Side-chain variants of a minibinder against an Acidobacteriaceae protein

A tryptophan lies at the heart of a mostly helical site on the target, a putative membrane protein from Acidobacteriaceae. The binder is a 66-residue minibinder. Nothing here is measured at the bench: structures and effects on binding are all model predictions.

Target sequence: MKSEKLGGRRAAVMAAALACGSLLQAAPQASEADQAFVAKVSQGGLYEVEAGKVAAMRATMPVVKNFGILESHDHTGVNSNLKRIATMTGVTIAPGLNAEFSERLAKLKAVPAAQFDDYYVGDMKQIHNKDEGLFKQEAQEGSEPYKQFAHQTAVLVNAHLGWLNTL

Starting binder sequence: MLTRKQKKRLRKAFRLLLRVADEEGLDFGEVGKDGKPAAAVRLLAEHDLPAFRRILRRYERRRARR

That tryptophan, Trp163, initially meets Leu49 and Phe52 of the binder's third helix. The binder's second helix rests on target Thr166, and its loop residues Asp27 to Gly29 run past target Asn158. Each trial mutates the working design, the best variant so far.

Trial 1 is L49P, in the third helix, where leucine touches target Asn66 and Trp163. L49P — predicted call: far worse. The model cannot place this variant reliably, so there are no new contacts to read. Proline probably sacrifices leucine's packing and may strain the backbone beside the binder's own Pro50. Leu49 stays.

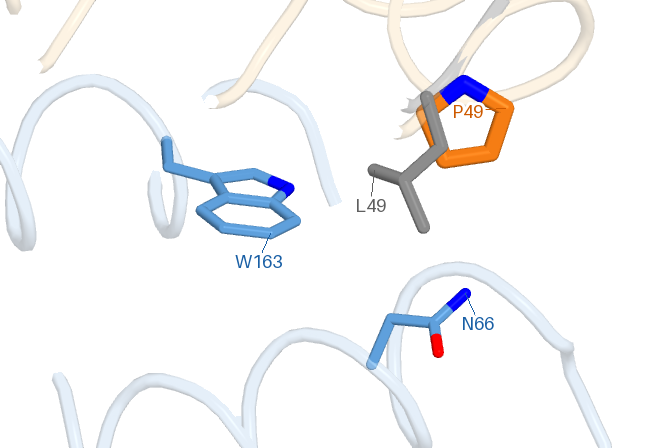
L49P overlaid on the earlier pose near target Asn66 and Trp163, with the old side chain gray, the new one orange and target residues blue. These views use one predicted model apiece and draw its polar contacts as dashes; the discussion ignores those that don't recur across predictions.

Trial 2 is E60V, farther along the third helix, where glutamate lies against target Ala159. Per the model, E60V probably enhances recognition of the target. Valine contacts target Val155 and Leu156 instead. This patch is nonpolar and likely suits a compact hydrocarbon better than a carboxylate, which is costly to remove from water. E60V enters the working design.

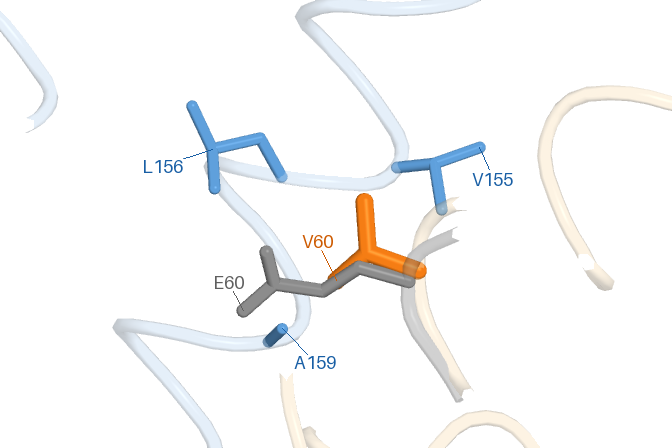
E60V with target Val155, Leu156 and Ala159.

Trial 3 is V60L, lengthening the side chain that sits on target Val155 and Leu156. Note re V60L: greatly weakens predicted affinity for the target. No dependable bound arrangement emerges. Leucine is also nonpolar, so its extra bulk or different branching may be what fits poorly. Val60 stays.

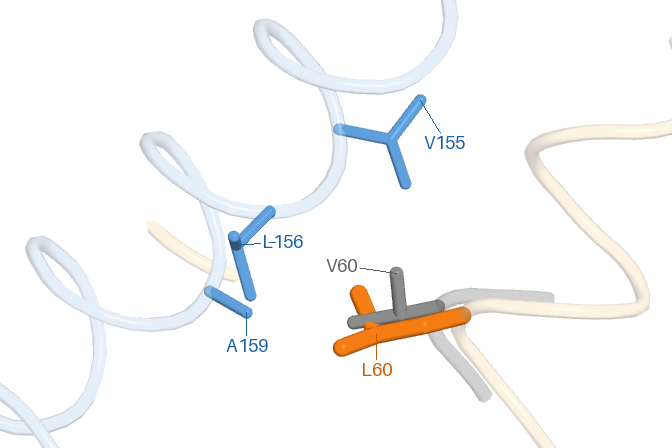
V60L with target Val155, Leu156 and Ala159.

Trial 4 is R42S, in the second helix. The arginine hydrogen-bonds to the backbone of target Thr166 and leans on both Thr166 and Leu167. Our model suggests that R42S does not appreciably affect recognition of the target. Serine keeps the hydrogen bond and gives up the packing, implying that arginine's length and charge add little. The working design keeps Arg42.

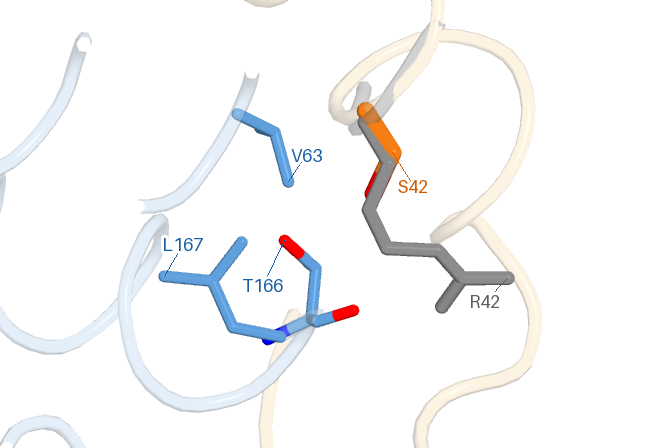
R42S with target Val63, Thr166 and Leu167.

Trial 5 is R42V, replacing the same arginine at target Thr166 and Leu167. R42V — predicted call: no real difference. Valine touches Thr166 without the hydrogen bond. Taken with serine, this suggests that neither the bond nor the full packing is essential by itself. Arg42 remains.

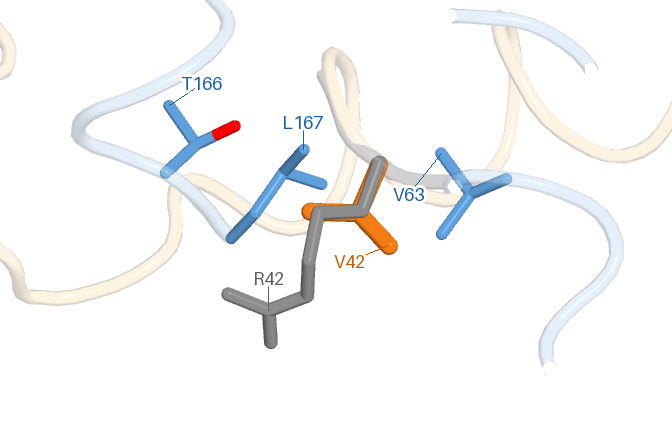
R42V with target Val63, Thr166 and Leu167.

Trial 6 is F28Q, in the loop, where the phenyl ring covers target Ala159, Gly162 and Trp163. Per the model, F28Q probably impairs recognition of the target. Gln28 touches target Asn158 and Ala159 and makes a backbone hydrogen bond to Asn158, but leaves Gly162 and Trp163. Elsewhere, binder Leu49 picks up target Ile69, binder Phe52 picks up target Leu70, and binder Glu46 loses target Val63. Glycine leaves a shallow hollow on a helix, which a flat ring probably fills better than a flexible amide does. Phe28 stays.

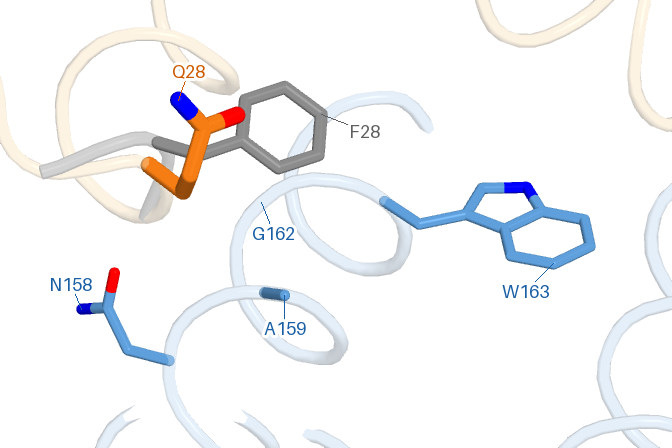
F28Q with target Asn158, Ala159, Gly162 and Trp163.

Trial 7 is E46A, in the second helix, where glutamate rests against target Pro62 and Val63. Note re E46A: greatly improves predicted affinity for the target. Alanine retains Val63 and adds a backbone hydrogen bond to target Asn66, while binder Gly29 loses its backbone bond to target Asn158. The likely benefit is the removal of a charge from a nonpolar surface. E46A joins E60V in the working design.

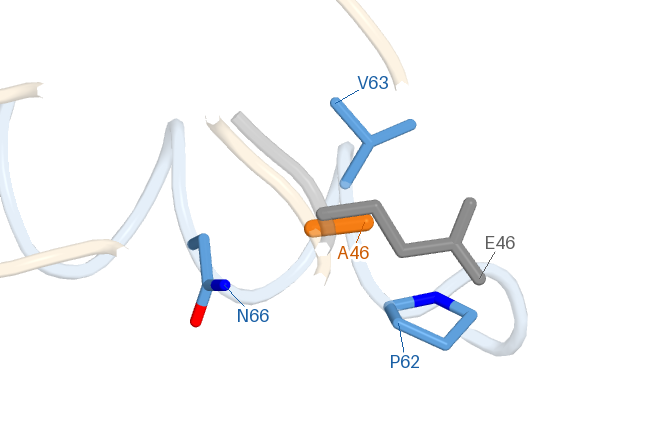
E46A with target Pro62, Val63 and Asn66.

Trial 8 is L49D, at a third-helix leucine that now contacts target Asn66 and Ile69. Our model suggests that L49D severely hinders recognition of the target. The variant's placement is too uncertain to assign contacts. A short, charged aspartate is presumably a poor substitute for leucine's nonpolar surface. Leu49 is retained.

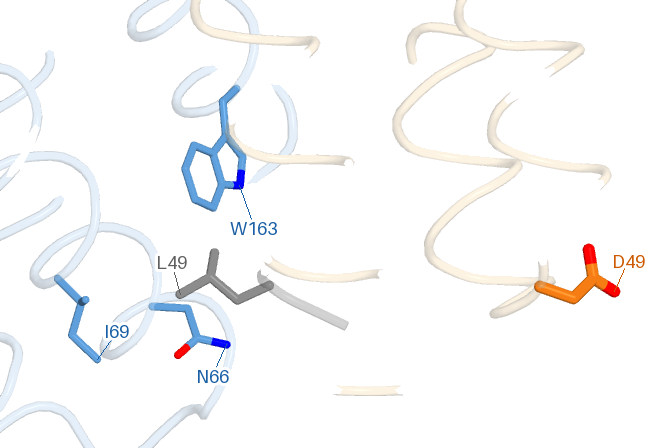
L49D overlaid on the earlier pose, with target Asn66, Ile69 and Trp163.

Trial 9 is R42F, at the arginine that bonds to target Thr166 and reaches Leu167. R42F — predicted call: far worse. The ring leaves Thr166 and lies against target Met61, Val63 and Leu167, while binder Gly29 gains backbone hydrogen bonds to target Asn158 and Asn165. New contacts evidently need not mean a better design. Arginine, serine and valine all keep some hold on Thr166, and a rigid, bulky ring may disturb how the helix sits there. The mutation is dropped.

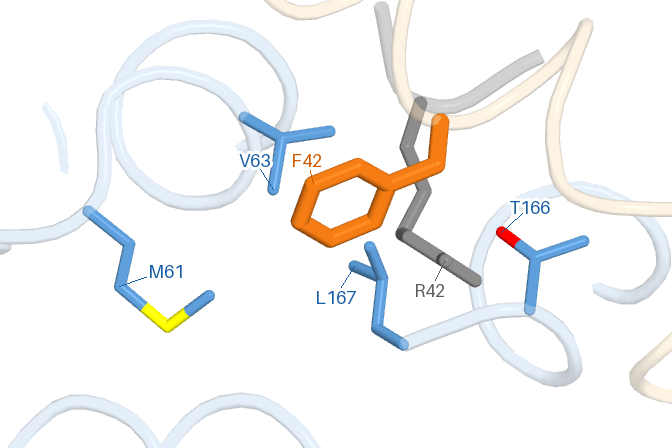
R42F with target Met61, Val63, Thr166 and Leu167.

Trial 10 is G29S, at a loop glycine that only grazes target Gly162. Per the model, G29S probably enhances recognition of the target. Ser29 makes backbone hydrogen bonds to target Asn158 and Asn165, bonds to Asn158 through its side chain, and touches target Leu161. A small hydroxyl suits these polar amides, and serine may also steady a loop that glycine leaves flexible. G29S is carried forward.

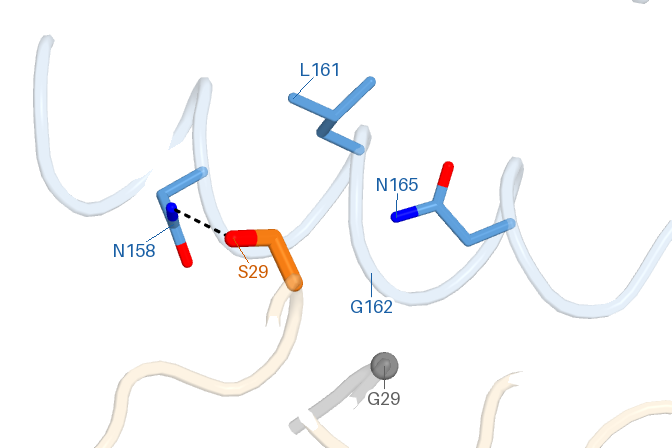
G29S with target Asn158, Leu161, Gly162 and Asn165.

Trial 11 is A46V, where the second-helix alanine touches target Val63 and has a backbone hydrogen bond to target Asn66. Note re A46V: leaves predicted affinity for the target about as is. Valine adds contact with target Pro62 and lacks the Asn66 bond. These changes may offset each other, or being small and uncharged may be all this position requires. Ala46 stays.

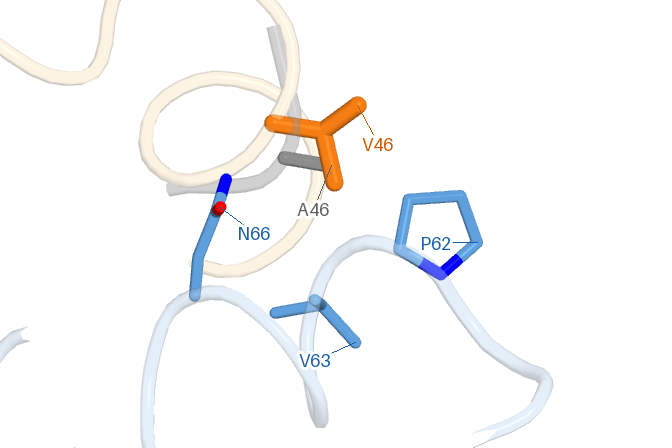
A46V with target Pro62, Val63 and Asn66.

Trial 12 is A38V, earlier in the second helix, where alanine sits against target Thr166. Our model suggests that A38V strongly hinders recognition of the target. Valine touches the same threonine, so the contacts do not explain the result. The space may be too tight for branching, or valine's lower helix propensity may matter. Ala38 is kept.

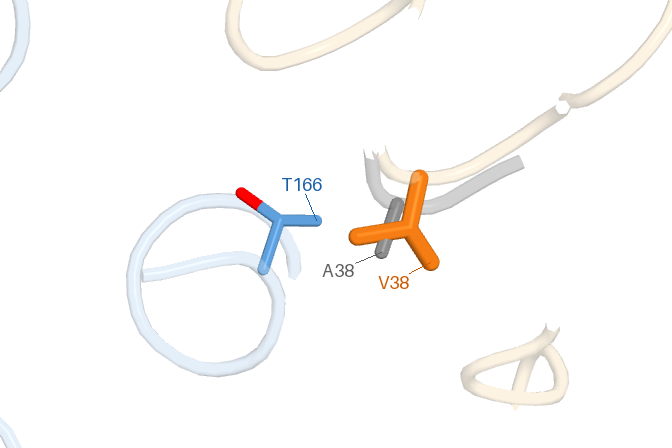
A38V with target Thr166.

Trial 13 is L43E, at a second-helix leucine with no persistent target contact. L43E — predicted call: essentially no difference. Glutamate does not engage the target either, which probably explains why a charge is tolerated here. The working design is unchanged.

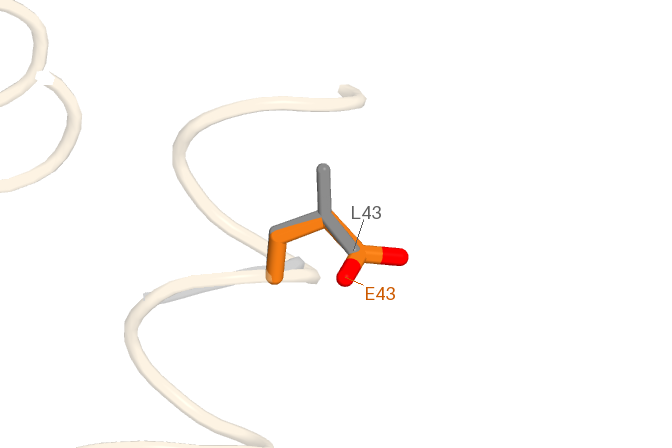
L43E, with no target residue near enough to draw.

Trial 14 is L49P in the current working design, where the leucine contacts target Asn66 and Leu70. Per the model, L49P probably impairs recognition of the target by a wide margin. Proline retains only Asn66. Binder Phe28, Arg42 and Ala46 also lose their packing against target Trp163, Leu167 and Val63, respectively. Salt bridges form from binder Asp27 to target Lys136 and from binder Arg57 to target Asp74, but do not compensate. Such scattered changes suggest that the whole binder shifts. Leu49 stays.

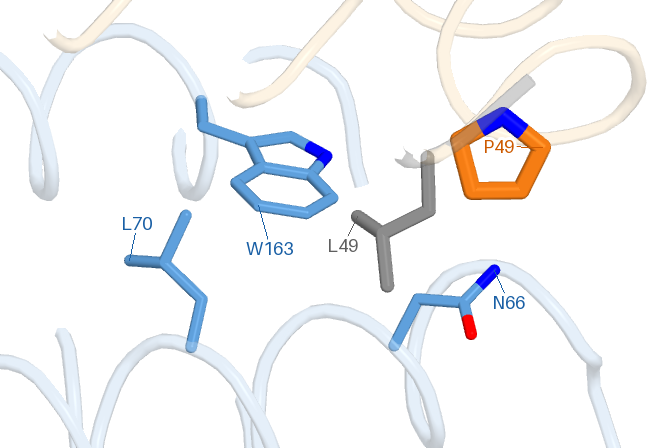
L49P with target Asn66, Leu70 and Trp163.

Trial 15 is S29H, at the loop serine that bonds to target Asn158 and Asn165 and touches Leu161. Note re S29H: sharply weakens predicted affinity for the target. Histidine keeps a side-chain bond to Asn158 and the Leu161 contact, and binder Asp27 gains a bond to Asn158, but the backbone bonds at position 29 disappear. The larger ring probably holds the loop away from the target helix. Ser29 remains.

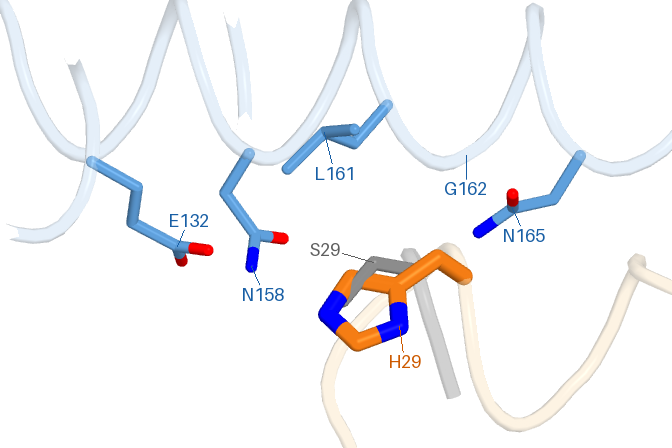
S29H with target Glu132, Asn158, Leu161, Gly162 and Asn165.

Trial 16 is D27H, at a loop aspartate that touches target Asn158 and lies near the like charge of target Glu132. Our model suggests that D27H hinders recognition of the target. Histidine keeps the Asn158 contact and removes the apparent repulsion, so these contacts leave the outcome unexplained. Aspartate may benefit from target Lys136, its salt-bridge partner in some of the other modelled complexes. Asp27 stays.

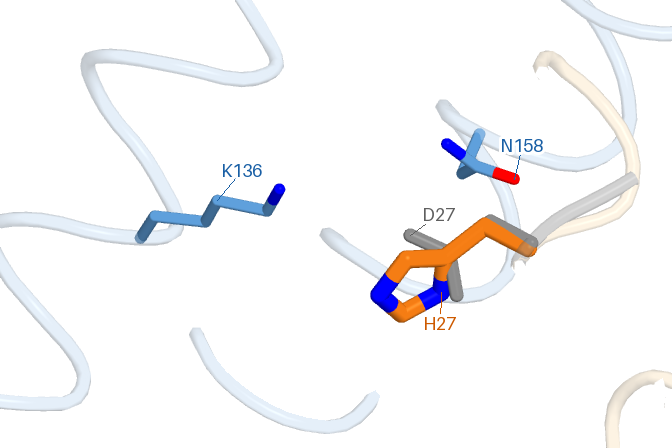
D27H with target Lys136 and Asn158.

The best design of the series carries G29S, E46A and E60V. It ranks far above the start in predicted binding, and the model is confident of its interface.

Final binder sequence: MLTRKQKKRLRKAFRLLLRVADEEGLDFSEVGKDGKPAAAVRLLAAHDLPAFRRILRRYVRRRARR

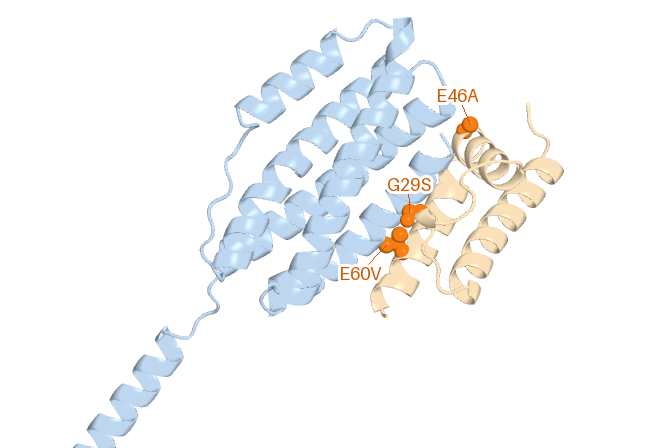
The whole final complex, with the target pale blue, the binder pale orange and side chains that differ from the start as orange spheres.

The predictions favor a binder that covers this target's nonpolar surface with uncharged side chains of closely matched size. That means an aromatic Phe28 over target Gly162 and Trp163, Leu49 against target Asn66 and Leu70, alanine or valine at 46 beside target Val63, and Val60 on target Val155 and Leu156. Binder Ala45 and Phe52 also contact Trp163, though no trial tests them. Small residues are favored where the chains appear to run close, with Ala38 on target Thr166 and Ser29 hydrogen-bonding to target Asn158 and Asn165. Aspartate is preferred to histidine at binder position 27, while 42 accepts arginine, serine or valine and 43 tolerates a charge.

On the binder, the predictions argue against acidic residues at 46, 49 and 60, proline at 49 and glutamine at 28. They also disfavor the bulk of histidine at 29, valine at 38, phenylalanine at 42 and leucine at 60, so a side chain of suitable chemistry is expected to help only if it also fits the space.